Client: The target is DNA-directed RNA polymerase III subunit RPC8 from Chytridiomycetes.

Target sequence: MFILTLLRDNIRTHPSDFSKPRIESLTDELNKKYSNKILHNVGLCIRVWDILEASDEIVHMVQDGSSQAKVTFRMVVFRPFKGEIMTGKVASSHPTEGVRVTMDFFDDIIIPPSFLQAGSEYDEEEKVWVWKYEENDLYMDKDEPIRFRMEIEEFVDVGPVRDGVDEEKKVAPYSLVVSVAEPGLGLLSWWEG

Starting minibinder: EITLKFLFDLLYKLKKKKFTKEELLKILDWAIEEYQKETDEEIKFALSEIIIEILRQIKKIEN

Computed backbone of the complex, before any changes:
């Protein structure tokens, strides 16, 4: 779920960071730049792990005394692997798309209808998916804790976002297709004593 | 040595108490370090739940 990835970048530090150790200043700038950002074919960046190499500082072009260094570093990245068991909360139901799940820090998680429990149906009155299991109706209510298995990850190289475009048509740069189709998966309350 | 009991007690405290962003980031850094070192799958899963909860709470503070 949380992996290390190797990255290299040019990082600028400012004179206001003069009192800090160089490694701390570079780490702070890297965390500002990368934390909570999707890197294409990498995942969701969480935090810098360590700095492996930093070039000598180059004082660029400005009398403010800022410096620039080429930094090789490791980043902690959220990138679940296929088959990984995960938890989140039910966010919403849609009759054709299935059930959306949220982890709050990451929301692009979908359970398609084909990956719901066998016998699941969309209840048009409640506007919620329901697992009809024997004589029980087990609803997938919003905000319920849910356990799922990661099946497919998708990276999409998105272009610039234009103002005035319908927000509903935004394509997620990183999304997960997940399953609850096996015993022990689905709402935690379905399996708890 | 890290135990499941210690991790579940920590997770409970994270869910029940209010922490500042600075406190959460310190716990996050510790949990990530332990997660990368850990080989026991149950302990690694519990650490991932702690990391997820911290990230959830940081998101709420930033909103």

Consultant: All the structures and binding effects discussed here are computed predictions, with no laboratory measurement behind them.

Client: The first variant is E33->L + E49->A. In the binder, E33 on helix 2 rests against target W49, and E49 on helix 3 hydrogen-bonds to target T87. What happens?

Consultant: It is predicted to bind far more weakly than the starting design, which remains the parent. L33 still meets target W49, but A49 has no steady contact. The lost hydrogen bond may contribute, though the two effects cannot be separated.

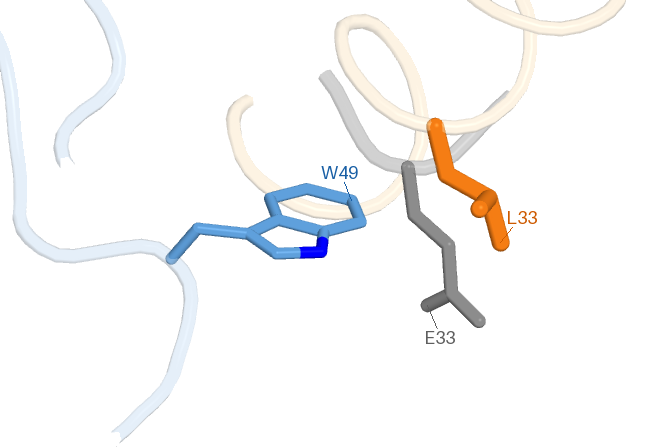
E33->L beside target W49, with the old side chain in gray, the new one in orange and target residues in blue. Here and below, any dashes link polar atoms that lie close in one sampled model; the text follows the consensus of the predictions, so the two can differ.

Client: What about L11->M? L11, on helix 1, has no steady contact with the target.

Consultant: Predicted binding is stronger, and this variant becomes the parent. M11 has no steady contact either, so the contacts do not explain the gain. The flexible methionine might adjust packing within the binder.

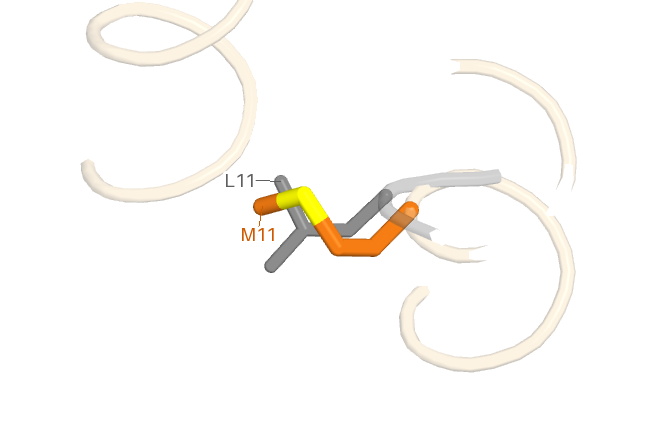
L11->M, with no target residue near enough to be drawn.

Client: And F45->W on helix 3, where phenylalanine only grazes target I85 and T87?

Consultant: The modelled interface deteriorates, so F45 stays. Tryptophan makes no lasting contact with the target, perhaps because its larger ring cannot settle against this strand.

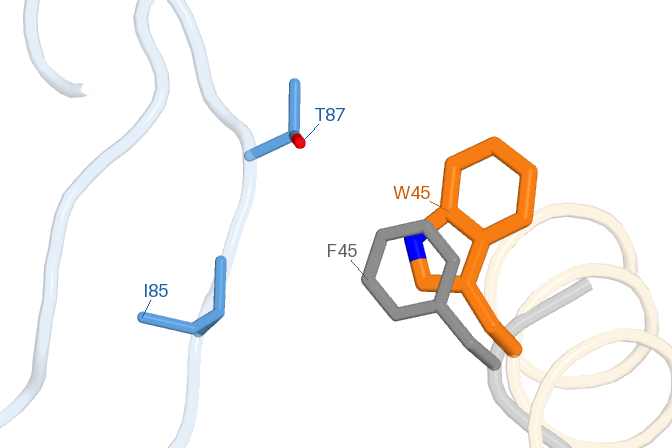
F45->W near target I85 and T87.

Client: Y35 on helix 2 hydrogen-bonds to the backbone of target M1 and lies against target F2. How does Y35->W fare?

Consultant: It is predicted to weaken binding greatly, and is dropped. W35 still meets target F2, but the bond to M1 disappears. So do the hydrogen bond from binder Q36 to target F2 and the salt bridge from binder R56 to target D104. The tyrosine hydroxyl probably helps position the binder in a way the bulkier indole cannot.

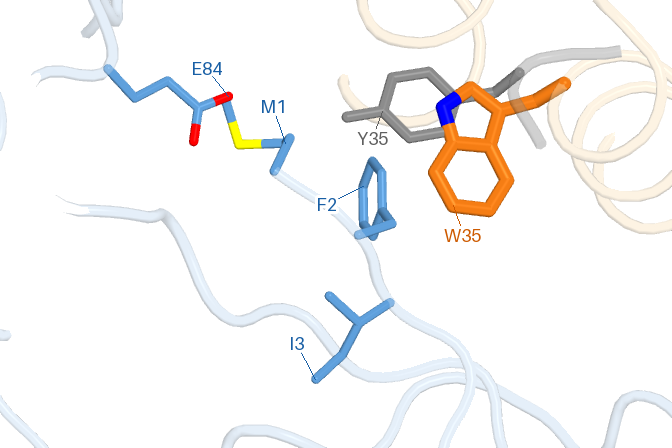
Y35->W with target M1, F2, I3 and E84.

Client: Next is Q36->F. This helix 2 glutamine hydrogen-bonds to the backbone of target F2 and touches target L4 and W49.

Consultant: The variant is predicted to bind more tightly, so F36 joins M11 in the parent. The ring reaches target F2, I3, L4, W49 and V76, and burying that nonpolar surface plausibly outweighs the lost hydrogen bond. Elsewhere in the binder, Y35 gains a bond to the backbone of target F2 and S48 meets target M1, while I52 loses touch with target F2.

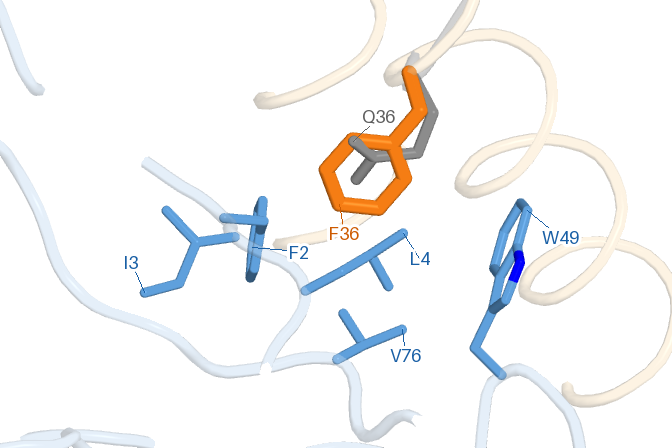
Q36->F among target F2, I3, L4, W49 and V76.

Client: What does R56->K do? In this parent, R56 on helix 3 leans on target D104.

Consultant: Predicted binding is essentially unchanged, and R56 is kept. Lysine forms a salt bridge with target D104 but also sits near the positive target K89, so attraction and repulsion may cancel.

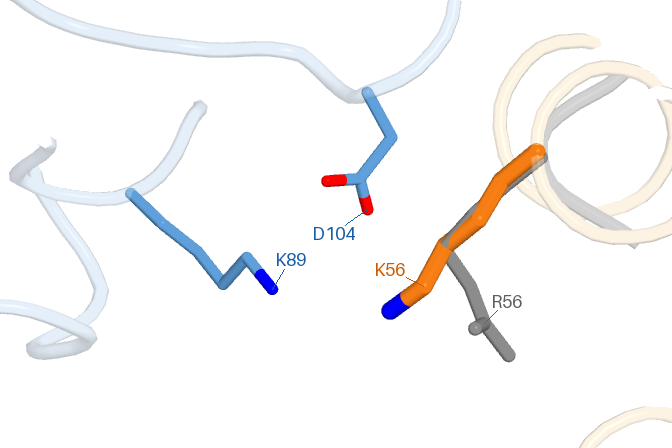
R56->K with target K89 and D104.

Client: And E49->Q, with the glutamate now only brushing target T87?

Consultant: The modelled interface is about as good as before, so the parent stands. Q49 hydrogen-bonds to target T87, and binder I52 regains contact with target F2. A surface hydrogen bond may add little because water offers similar partners.

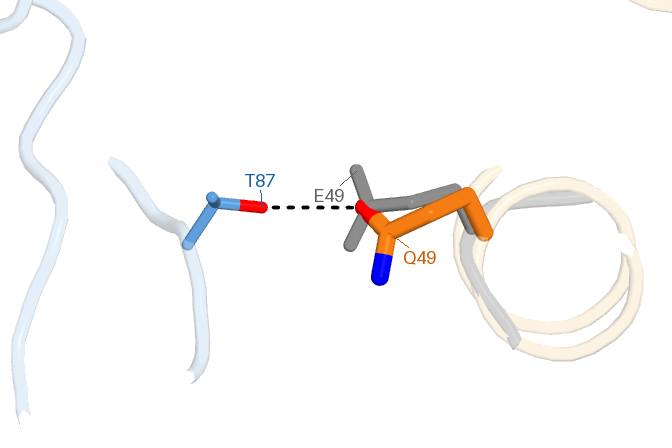
E49->Q beside target T87.

Client: How about F36->R + E49->N? F36 covers target F2, I3, L4, W49 and V76, while E49 just skims target T87.

Consultant: Predicted binding is much weaker, and neither mutation is kept. R36 retains only target L4, and N49 hardly reaches T87. Among other shifts, binder Y35 loses its bond to the backbone of target F2. A charge on this nonpolar patch is a likely cost, although the variant does not isolate it.

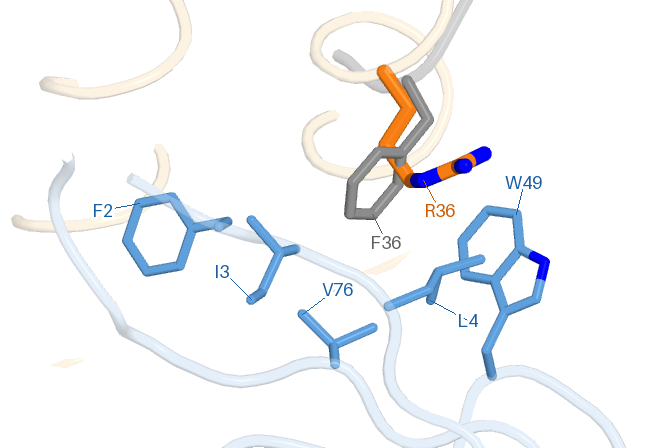
F36->R with target F2, I3, L4, W49 and V76.

Client: Then comes L28->F + F36->Q. L28 on helix 2 touches target R47, and F36 covers that same nonpolar patch.

Consultant: The modelled interface improves, giving a parent with M11, F28 and the original Q36. F28 spans target I46, R47 and V76, while Q36 again bonds to the backbone of target F2. Binder D29, I32 and F45 gain contacts with target W49, F2 and I85, respectively. Since phenylalanine was earlier favored over glutamine at 36, the broader packing of F28 is the likelier benefit, but it is not tested alone.

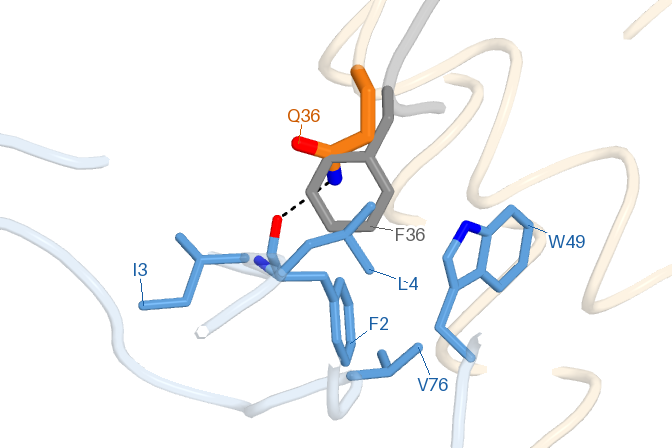
F36->Q with target F2, I3, L4, W49 and V76.

Client: What follows from I32->A + R56->E? I32 on helix 2 sits against target F2, W49 and V76, and R56 forms a salt bridge with target D104.

Consultant: The pair is predicted to bind far more weakly and is discarded. No reliable bound arrangement emerges, so there are no new contacts to describe. Alanine could leave a hydrophobic cavity, and glutamate could repel target D104. Either or both may be responsible.

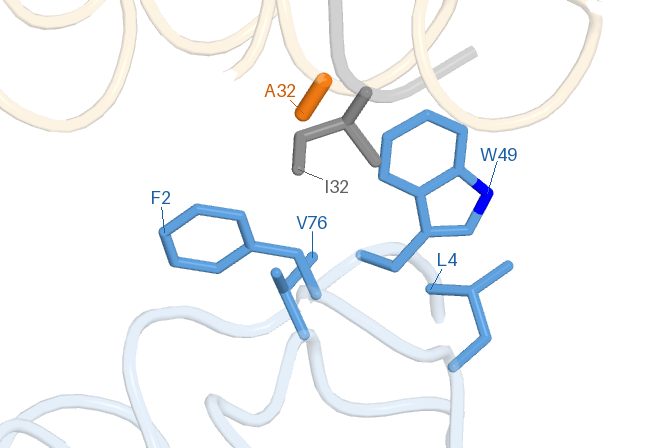
I32->A with target F2, L4, W49 and V76.

Client: And L25->M + E33->P, both on helix 2? L25 contacts target R47, and E33 contacts target W49.

Consultant: The modelled interface deteriorates sharply, leaving the parent in place. Both new residues keep those partners, but binder S48 loses target M1, and binder K59 loses its hydrogen bond to the backbone of target D104. Proline lacks the backbone NH that a helix needs, so a distortion might spread to helix 3, though methionine may also contribute.

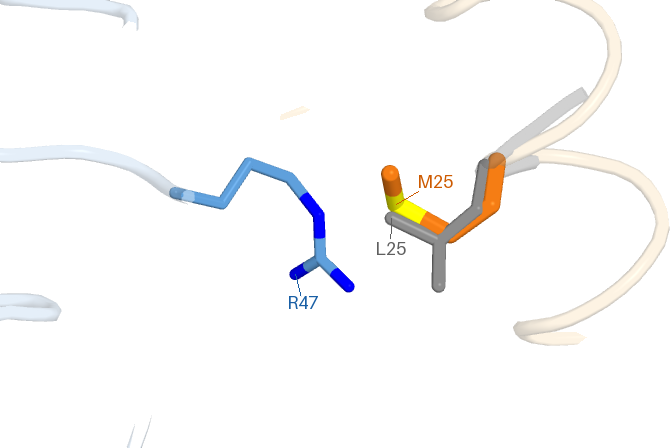
L25->M beside target R47.

Client: How does E49->Q behave in this parent, where E49 rests on target T87?

Consultant: Predicted binding stays about level, and E49 remains. Glutamine keeps the contact and adds a hydrogen bond to target T87, again suggesting that this bond brings little net benefit.

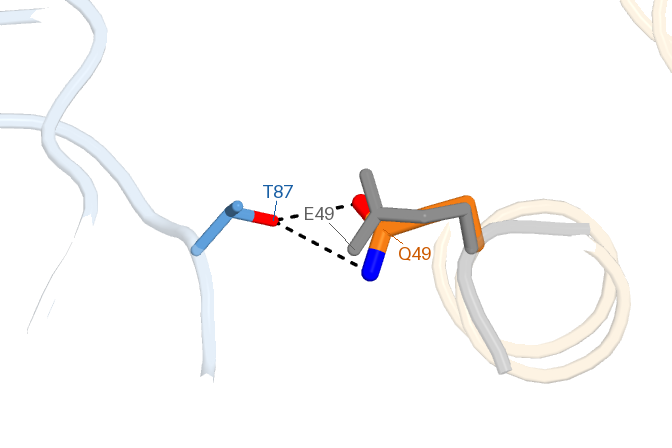
E49->Q next to target T87.

Client: Consider F28->Y + L55->F. F28 lies against target I46, R47 and V76, and L55 on helix 3 against target F2, I46 and F105.

Consultant: Together they are predicted to weaken binding severely, and neither carries forward. The binder's placement on the target becomes uncertain. Both positions border target I46, so an added hydroxyl and a larger ring may overcrowd one hydrophobic region, with each mutation's share unknown.

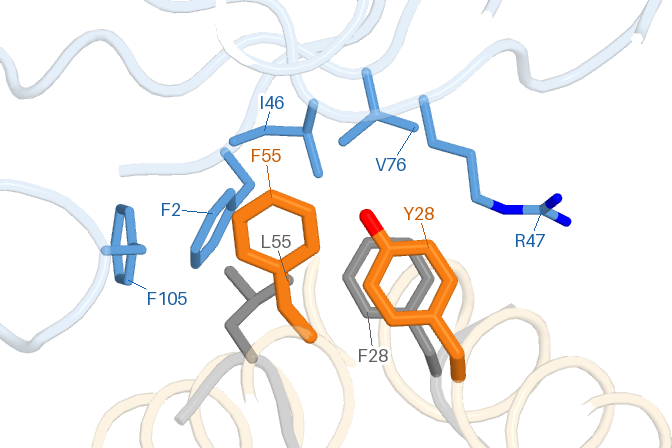
F28->Y + L55->F with target F2, I46, R47, V76 and F105.

Client: What about D29->Y + R56->Y? D29 on helix 2 forms a salt bridge with target R47 and touches target W49, while R56 pairs with target D104.

Consultant: This variant is predicted to bind more weakly, so the parent is unchanged. Y29 lies on target R47 and W49 and hydrogen-bonds to the backbone of target V48, and Y56 still touches D104. Both salt bridges are gone, however, and the new contacts apparently fail to make up for them.

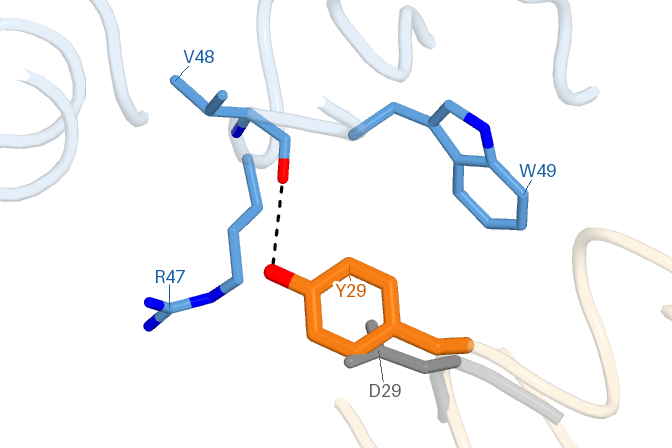
D29->Y with target R47, V48 and W49.

Client: And L55->W, replacing the leucine that meets target F2, I46 and F105?

Consultant: Predicted binding is weaker, and L55 stays. Tryptophan keeps target I46 and F105 but trades F2 for R47. Binder F28 also loses target V76, and binder K59 loses its bond to target D104. The large ring seems to disturb a site that leucine already fits.

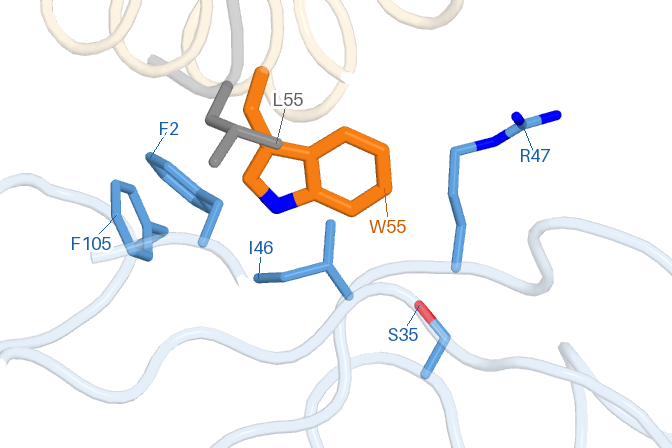
L55->W among target F2, S35, I46, R47 and F105.

Client: What does F45->W do now that F45 sits against target I85?

Consultant: It is predicted to weaken binding here too, and is set aside. W45 finds no steady partner, and binder S48 loses target M1. The same result in two parents suggests that the smaller ring fits better.

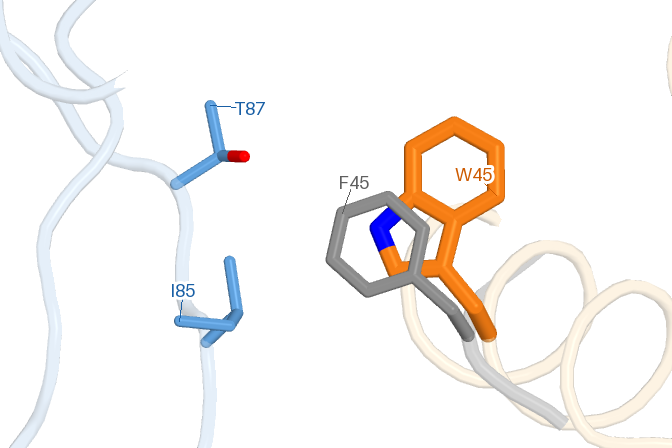
F45->W alongside target I85 and T87.

Client: How about L25->D + Y35->I? L25 touches target R47, while Y35 bonds to the backbone of target M1 and rests on target F2.

Consultant: The variant is predicted to bind much more weakly and is not kept. D25 gains a salt bridge and a backbone hydrogen bond with target R47, but I35 loses the M1 bond and scarcely reaches F2. Given the result for Y35->W, losing tyrosine is a plausible cause, though D25 may have its own cost.

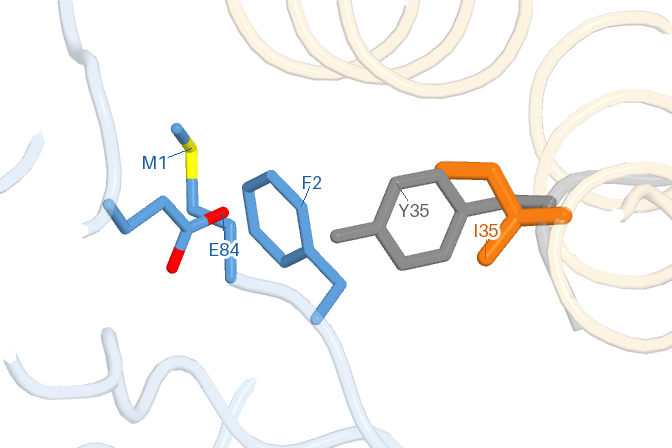
Y35->I with target M1, F2 and E84.

Client: And I32->L + E33->R? I32 contacts target F2, W49 and V76, and E33 lies against target W49.

Consultant: Predicted binding is far weaker, so the parent holds. R33 still meets target W49, but L32 keeps only V76. Binder F28 and D29 also lose target V76 and W49, respectively. Isoleucine's branching may matter here, although the charge reversal at 33 could also be responsible.

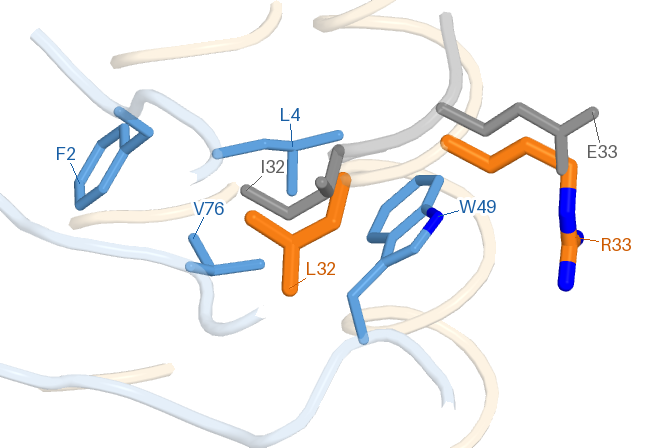
I32->L + E33->R with target F2, L4, W49 and V76.

Client: Which design is best overall?

Consultant: The one carrying L11->M + L28->F, which is predicted to bind far more tightly than the start, with a confidently modelled interface.

Final sequence: EITLKFLFDLMYKLKKKKFTKEELLKIFDWAIEEYQKETDEEIKFALSEIIIEILRQIKKIEN

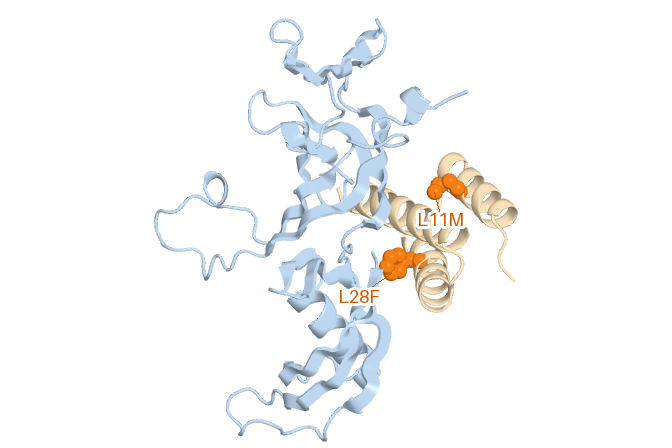
The whole final complex, with the target in pale blue, the binder in pale orange and the side chains from L11->M + L28->F as orange spheres.

Client: So what does this target want from a binder?

Consultant: The predictions favor a closely fitted hydrophobic face on helices 2 and 3. It has an aromatic F28 against target I46, R47 and V76, and aliphatic I32, I51, I52 and L55 around target F2 and its nonpolar neighbors. Binder Y35 and Q36 supply hydrogen bonds to the target's N-terminal backbone, although phenylalanine also suits position 36 alongside L28. Complementary charges appear useful, with binder D29 facing target R47 and arginine or lysine at 56 facing target D104. Binder M11 is favored without steady target contact, and position 49 accepts glutamate or glutamine.

The predictions argue against tryptophan at binder positions 35, 45 and 55. Less certainly, since these mutations come in pairs, they also discourage shrinking or reshaping I32, replacing E33, putting arginine at 36, enlarging F28 and L55 together, and removing both salt bridges.